A tryptophan on a beta strand is the landmark of this site on ApaG, the Co2+/Mg2+ efflux protein from Lewinellaceae. Facing it is an 85-residue minibinder.

Target: MVRQTTQEVTVSADSIFQPQYSDPEKELYVHAYRIRIANDGAHPVQLLSRSWEVIDATGARRLVEGEGVVGQQPVILPGQFHEYTSWVQFETPIGAMQGTYLMKRQSASPRQGGELFQVEVPRFLHVATEVLN

Starting design: MAKEIKKVTLTVDNENGEPVEKEYTVYGPNIRLFKGPKFFMLNLMVLKGPSLEPESLWMPEEDAEAAKALLSELFGIEIEEEEPV

Predicted complex (target, then binder):
């Protein structure tokens, strides 16, 4: 599990190898990952988009960007959190992900617009349990 | 697309990849299905006490087709298969 705070938003990430959906003989390694996004600030924040760098053990890197996370752009109230699960696949038994979320912090005054900012997701590893021997 | 609460029983994979039947109190219509290489992930909102919470359910293709058909009929919606990240 990794954790990082950016501008009063704390992101936690972890990964669980899914042997039942993997096939090492075909170089298919599937991991479920869980993200928790906690709002430690005083104003609501909304997740707008994500940007992922996915890095496998061959050194191959790919960028994945899109609106929301698993089809949602959650508004997270002060002291609350949003959790979601997704997956990633690699051709190698070890890989990594890292990235950012684009967030909007709502103003206390309805006459003031919201503030856009990026929240960092620290690099976290995806390790197939079979390689831990 | 009406926002409704329905109790449904779905066949889902447990943590060992074994199919089990579980009942959910589903809040529609925000139901999304994502295709993986050897599985599907069904995302839906469920009512747990006073809280409305997202749930991610994993299943093979046969069970995903069954869940899609059931939930589409119950909520009067079309559930599209999406490719994630």
């Amino acid at each position: 599990m990794v954790r990082q705070t950016t501008q009063e938003v704390t992101v936690s990430a972890d990964s669980i190898f899914q042997p039942q959906y993997s096939d090492p003989e075909k170089e298919l390694y599937v991991h479920a990952y869980r993200i928790r996004i906690a709002n430690d600030g005083a104003h609501p924040v909304q997740l707008l988009s994500r940007s992922w760098e996915v890095i496998d053990a061959t050194g191959a890197r790919r960028l994945v960007e899109g609106e929301g996370v698993v089809g949602q752009q959650p508004v997270i109230l002060p002291g609350q959190f949003h959790e979601y699960t997704s997956w990633v696949q690699f051709e190698t038994p070890i890989g990594a992900m890292q990235g950012t979320y684009l967030m909007k912090r709502q103003s206390a005054s309805p006459r003031q617009g919201g503030e856009l900012f990026q929240v960092e997701v620290p690099r976290f590893l995806h390790v197939a349990t079979e390689v831990l021997n | 697309m009406a926002k409704e609460i329905k109790k449904v029983t779905l066949t889902v994979d447990n943590e060992n990849g074994e199919p089990v039947e579980k009942e959910y109190t589903v809040y529609g219509p925000n139901i999304r299905l994502f295709k993986g290489p050897k599985f599907f992930m069904l995302n839906l909102m469920v009512l747990k006490g006073p809280s409305l919470e997202p749930e991610s359910l994993w299943m093979p293709e046969e069970d995903a087709e069954a869940a899609k058909a059931l939930l589409s009929e119950l909520f009067g919606i079309e559930i599209e298969e999406e490719e994630p990240v």

Every structure and outcome here comes from computer prediction, not from experiment. Each trial modifies the incumbent, the best design so far, and is compared with it. Substituted residues always belong to the binder, and the partners they touch to the target.

## Trial 1: Position 37

Problem: Pro37, in a binder loop, rests against target Leu28 and Gln89. What does Pro37 to His do?

Solution: It is predicted to be very harmful, and no reliable complex emerges. Proline's compact, rigid ring may shape this loop in a way histidine cannot.

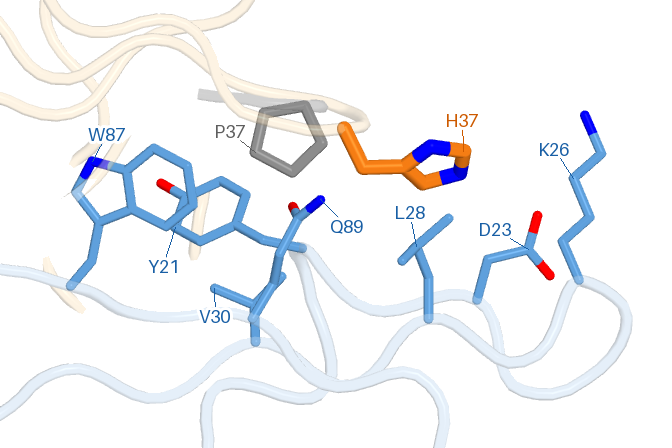
Pro37 to His near target Leu28 and Gln89, with the old side chain gray, the new one orange and target residues blue. Throughout, dashed lines are the polar contacts of just the one model drawn; the text counts only contacts that most of the models share.

## Trial 2: Positions 13 and 37

Problem: Asp13, on the first strand, hydrogen-bonds to and leans on target Tyr21. What if Asp13 to His accompanies Pro37 to Glu, beside Leu28 and Gln89?

Solution: A far weaker binder is expected, with no trustworthy placement. Losing proline could suffice, so the cost of changing Asp13 is unknown.

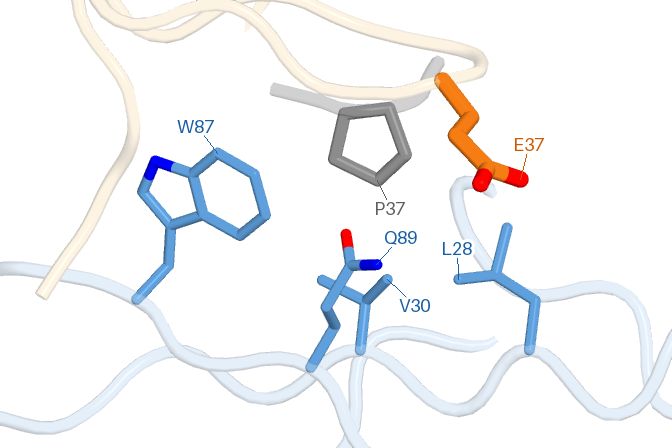
Pro37 to Glu near target Leu28, Trp87 and Gln89.

## Trial 3: Positions 34 and 38

Problem: Phe34, on the third strand, touches target Val70 and the landmark Trp87, while loop residue Lys38 touches Leu28. How do Phe34 to Ile and Lys38 to Asn fare?

Solution: The pair is predicted to be harmless but no improvement, so the incumbent stays. Ile34 meets Val70 and Ser86, and Asn38 only grazes Tyr21 and Leu28. Binder Trp58 leaves Trp87, which gains a hydrogen bond from binder Lys35's backbone, perhaps in compensation.

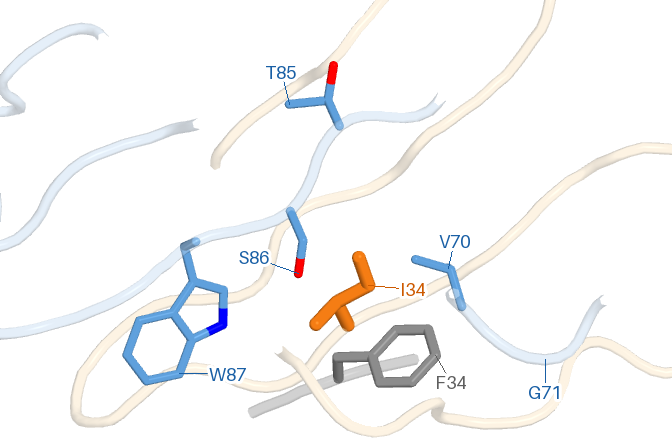
Phe34 to Ile near target Val70, Ser86 and Trp87.

## Trial 4: Position 58

Problem: Trp58, on the fifth strand, lies against target Tyr21, Ala32 and Trp87. What follows from Trp58 to Val?

Solution: This is predicted to be harmful, and the binder's position becomes uncertain. Valine is probably too short to fill the space between the target's rings.

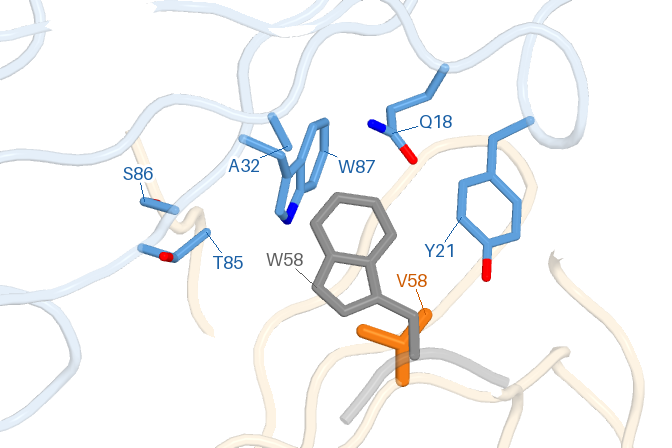
Trp58 to Val near target Tyr21, Ala32 and Trp87.

## Trial 5: Positions 15 and 37

Problem: Loop residue Glu15 brushes target Gln20, and Pro37 sits on Leu28 and Gln89. What about Glu15 to Tyr with Pro37 to Val?

Solution: Expect a much weaker binder, without a dependable model. Valine is small and nonpolar too, hinting that proline's backbone constraint matters, though Tyr15 may share the blame.

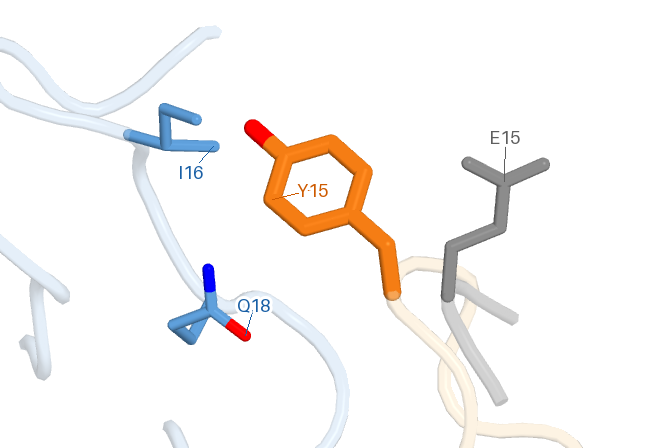
Glu15 to Tyr, overlaid on the incumbent's pose, near target Ile16 and Gln18.

## Trial 6: Positions 38 and 43

Problem: Lys38 touches target Leu28, and Asn43, on the fourth strand, skims Val70. What comes of Lys38 to Arg with Asn43 to Ala?

Solution: The pair is predicted to be helpful and gives a new incumbent. Both positions keep their partners, but elsewhere the binder resettles. Its Asn30 replaces Arg32 in hydrogen-bonding to target Gly71's backbone, Ser56 bonds to Thr85's backbone, Pro54 meets His82, and Phe34 leaves Trp87. That adjustment may explain the gain, which neither substitution can claim alone.

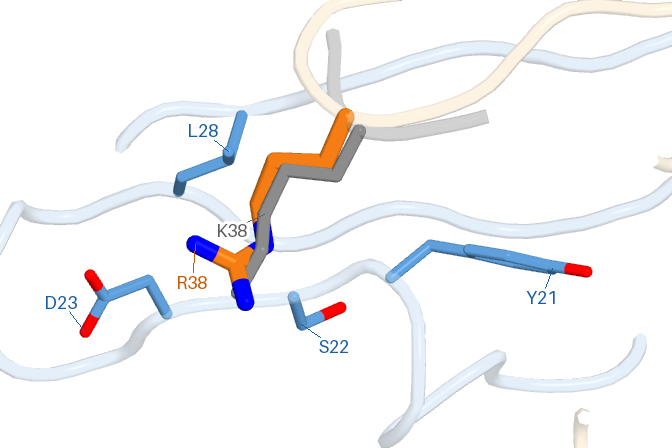
Lys38 to Arg near target Ser22, Asp23 and Leu28.

## Trial 7: Position 54

Problem: Pro54, on the fifth strand, now touches target His82. How does Pro54 to His compare?

Solution: The variant is expected to be a stronger binder and is carried forward. His54 lies against Val70 and Tyr84, while Trp87 regains binder Phe34 and loses binder Pro37. Histidine's flat ring probably covers this patch better than proline.

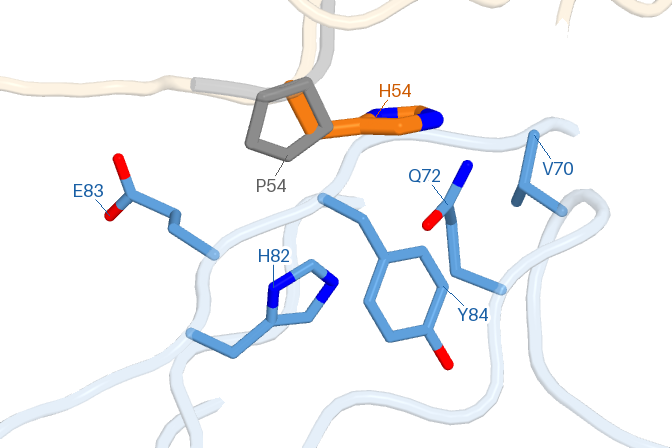
Pro54 to His near target Val70, His82 and Tyr84.

## Trial 8: Positions 58 and 84

Problem: Trp58 now touches target Gln18, Tyr21, Ala32 and Trp87, and Pro84, in the binder's tail, also touches Trp87. What do Trp58 to Phe and Pro84 to Gly bring?

Solution: Together they are predicted to be helpful, and both join the incumbent. Phe58 nestles against Tyr21, Thr85 and Trp87. Gly84 hardly reaches Trp87, but binder Val85 now does. A snugger ring, a more flexible tail or both could be responsible.

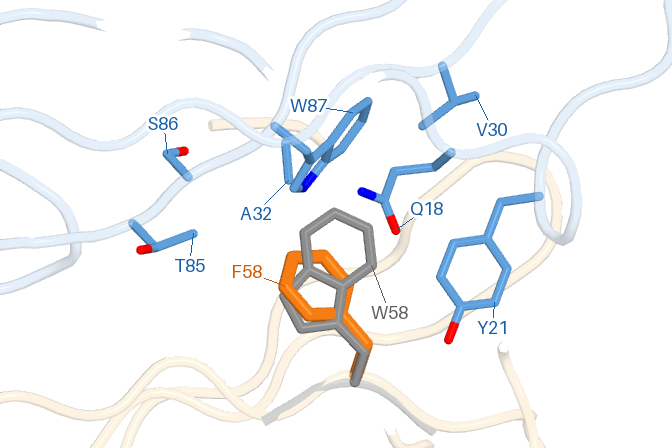
Trp58 to Phe near target Tyr21, Thr85 and Trp87.

## Trial 9: Positions 54 and 58

Problem: His54 now hydrogen-bonds to target Val70's backbone and touches Val70, Gln72 and Tyr84. Phe58 meets Tyr21, Thr85 and Trp87. What happens with His54 to Tyr and Phe58 to Tyr?

Solution: The prediction is a far weaker binder. Tyr54 adds a hydrogen bond to Gln72 but leaves Tyr84, Tyr58 keeps only Tyr21, and binder Asn30 loses its bond to Gly71. The hydroxyl-tipped rings may be too long to seat properly.

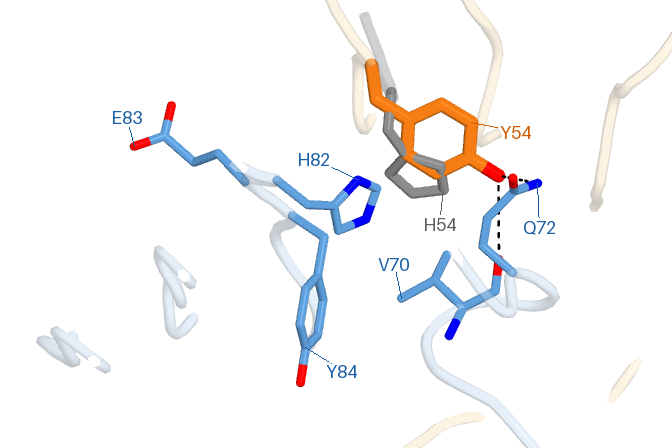
His54 to Tyr near target Val70, Gln72 and Tyr84.

## Trial 10: Positions 37 and 39

Problem: Pro37 touches target Leu28, Gln89 and, again, Trp87. In the same loop, Phe39 contacts Tyr21, Val30 and Trp87. How do Pro37 to Trp and Phe39 to Val perform?

Solution: They are predicted to be severely harmful, leaving no credible arrangement. The loop loses both its proline and a well-placed phenyl ring, and either could be decisive.

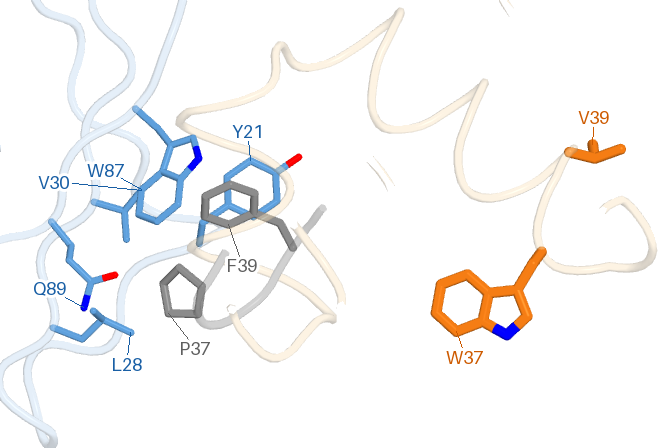
Pro37 to Trp and Phe39 to Val, overlaid on the incumbent's pose, near target Tyr21, Leu28 and Trp87.

## Trial 11: Positions 41 and 45

Problem: On the fourth strand, Met41 spans target Val70, Ser86 and Trp87, and Met45 touches Gln72. What is the effect of Met41 to His with Met45 to Arg?

Solution: A much weaker binder is expected. His41 loses Ser86, Arg45 scarcely reaches Gln72, and binder Asn30's bond to Gly71 disappears. Flexible, nonpolar methionine plausibly molds to this surface better than polar replacements.

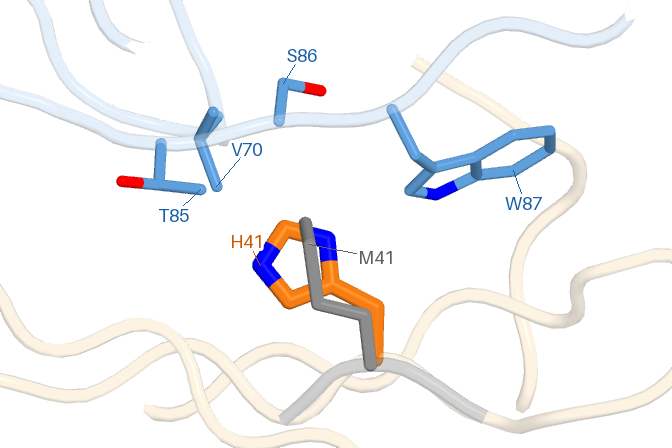
Met41 to His near target Val70, Ser86 and Trp87.

## Trial 12: Positions 30 and 58

Problem: Loop residue Asn30 hydrogen-bonds to target Gly71's backbone, and Phe58 sits among Tyr21, Thr85 and Trp87. What of Asn30 to Phe with Phe58 to Gln?

Solution: The combination is predicted to be very harmful, and the docking is unreliable. Phenylalanine's side chain cannot make that bond, and glutamine offers no aromatic face; either may matter.

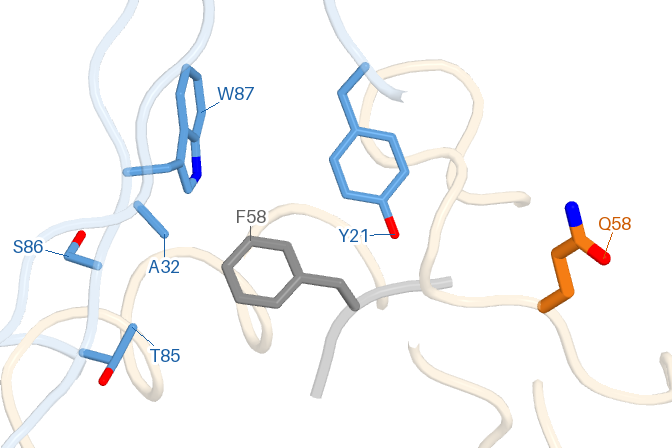
Phe58 to Gln, overlaid on the incumbent's pose, near target Tyr21, Thr85 and Trp87.

## Trial 13: Positions 41 and 43

Problem: Met41 covers target Val70, Ser86 and Trp87, while Ala43 only brushes Val70. Where do Met41 to Gln and Ala43 to Lys lead?

Solution: They give what is expected to be a far weaker binder, with no convincing complex. Added polarity beside Val70 may be unwelcome, and lysine could also crowd the interface.

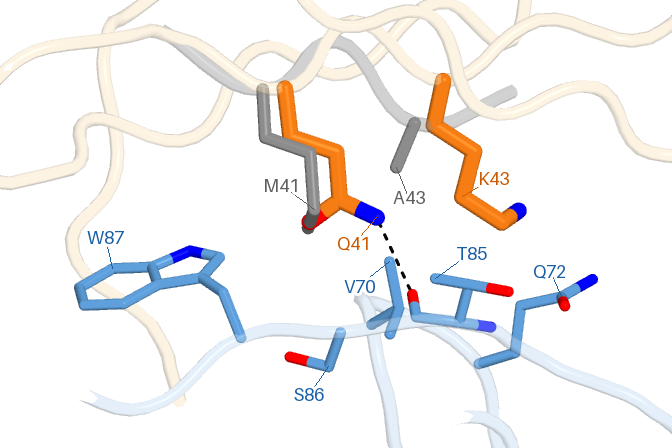
Met41 to Gln and Ala43 to Lys near target Val70, Ser86 and Trp87.

## Trial 14: Positions 30 and 34

Problem: Asn30 bonds to target Gly71's backbone, and Phe34 rests on Val70. What results from Asn30 to Gln with Phe34 to Ile?

Solution: The predicted harm is large. Gln30 finds no lasting partner, Ile34 merely grazes Val70 and Trp87, and binder Val85 leaves Trp87. Ile34 was tolerated in trial 3, which casts suspicion on the longer amide, although the surrounding design differs.

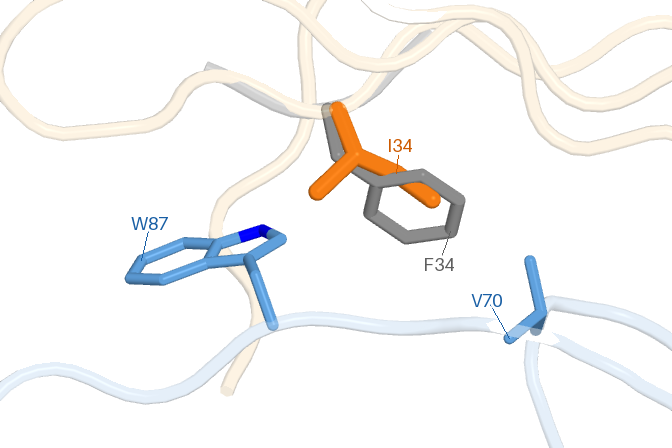
Phe34 to Ile near target Val70 and Trp87.

## Trial 15: Positions 56 and 85

Problem: Ser56, on the fifth strand, touches target Thr85 and bonds to its backbone, while the binder's terminal Val85 leans on Trp87. How do Ser56 to Thr and Val85 to Gln compare?

Solution: The variant is expected to be a weaker binder. Thr56 keeps the hydrogen bond but not the packing, and Gln85 trades Trp87 for a backbone hydrogen bond to Arg50. That bond apparently does not repay the lost packing.

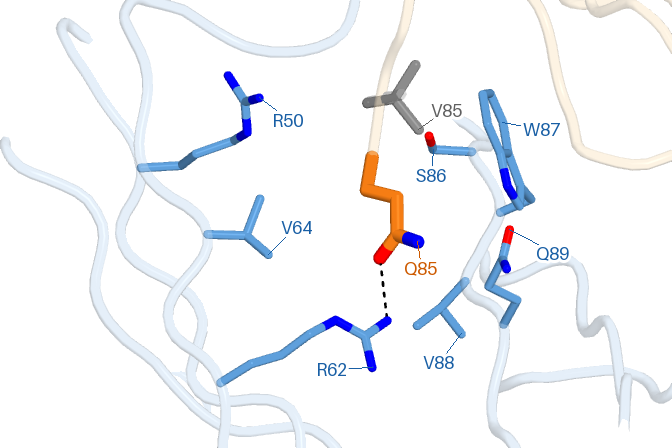
Val85 to Gln near target Arg50 and Trp87.

## Trial 16: Positions 37 and 39

Problem: Pro37 meets target Leu28, Trp87 and Gln89, and Phe39 meets Tyr21, Val30 and Trp87. What do Pro37 to Arg and Phe39 to Tyr do?

Solution: They are predicted to be very harmful, with no well-defined binding position. Proline's removal could account for this, so tyrosine's own effect is unresolved.

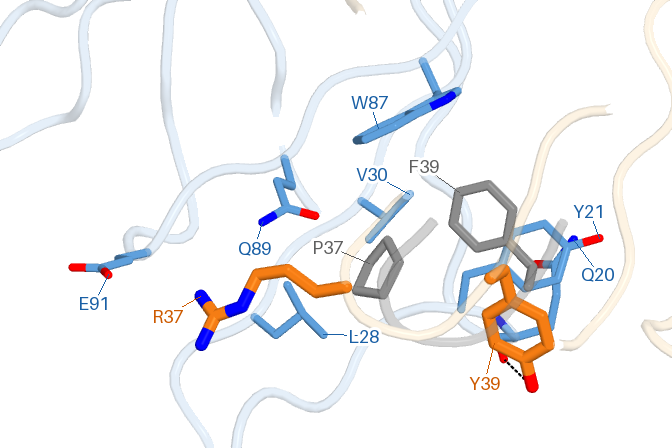
Pro37 to Arg and Phe39 to Tyr near target Tyr21, Leu28 and Trp87.

## The best design

The best design comes from trial 8 and carries Lys38 to Arg, Asn43 to Ala, Pro54 to His, Trp58 to Phe and Pro84 to Gly. It is expected to be a much stronger binder than the start, and its interface is confidently modelled.

Final design: MAKEIKKVTLTVDNENGEPVEKEYTVYGPNIRLFKGPRFFMLALMVLKGPSLEHESLFMPEEDAEAAKALLSELFGIEIEEEEGV

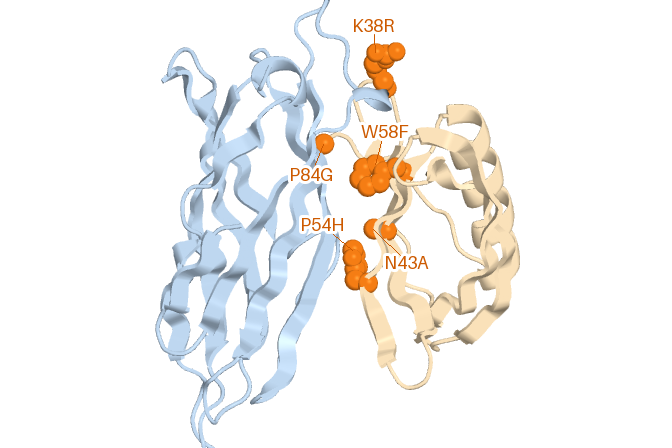
The final complex, with the target pale blue, the binder pale orange and substituted side chains as orange spheres.

## What this target wants

The predictions favor nonpolar cover around target Trp87, supplied by binder Pro37, Phe39, Met41, Phe58 and Val85, with both phenylalanines also reaching Tyr21. Near target Val70, they favor histidine at binder position 54, the only gain traced to a single substitution, alongside Phe34 and a small residue at 43.

Polar contacts complete the modelled interface. Binder Asn30, His54 and Ser56 bond to the target backbone at Gly71, Val70 and Thr85. Binder Asp13 bonds to Tyr21, and Arg38 now bonds to Ser22's backbone and forms a salt bridge with Asp23.

The predictions argue most clearly against replacing Pro37 or shrinking position 58 to valine. They also disfavor polar residues at 41, tyrosine or glutamine at 58, and changes to Asn30, though those warnings come only from paired substitutions.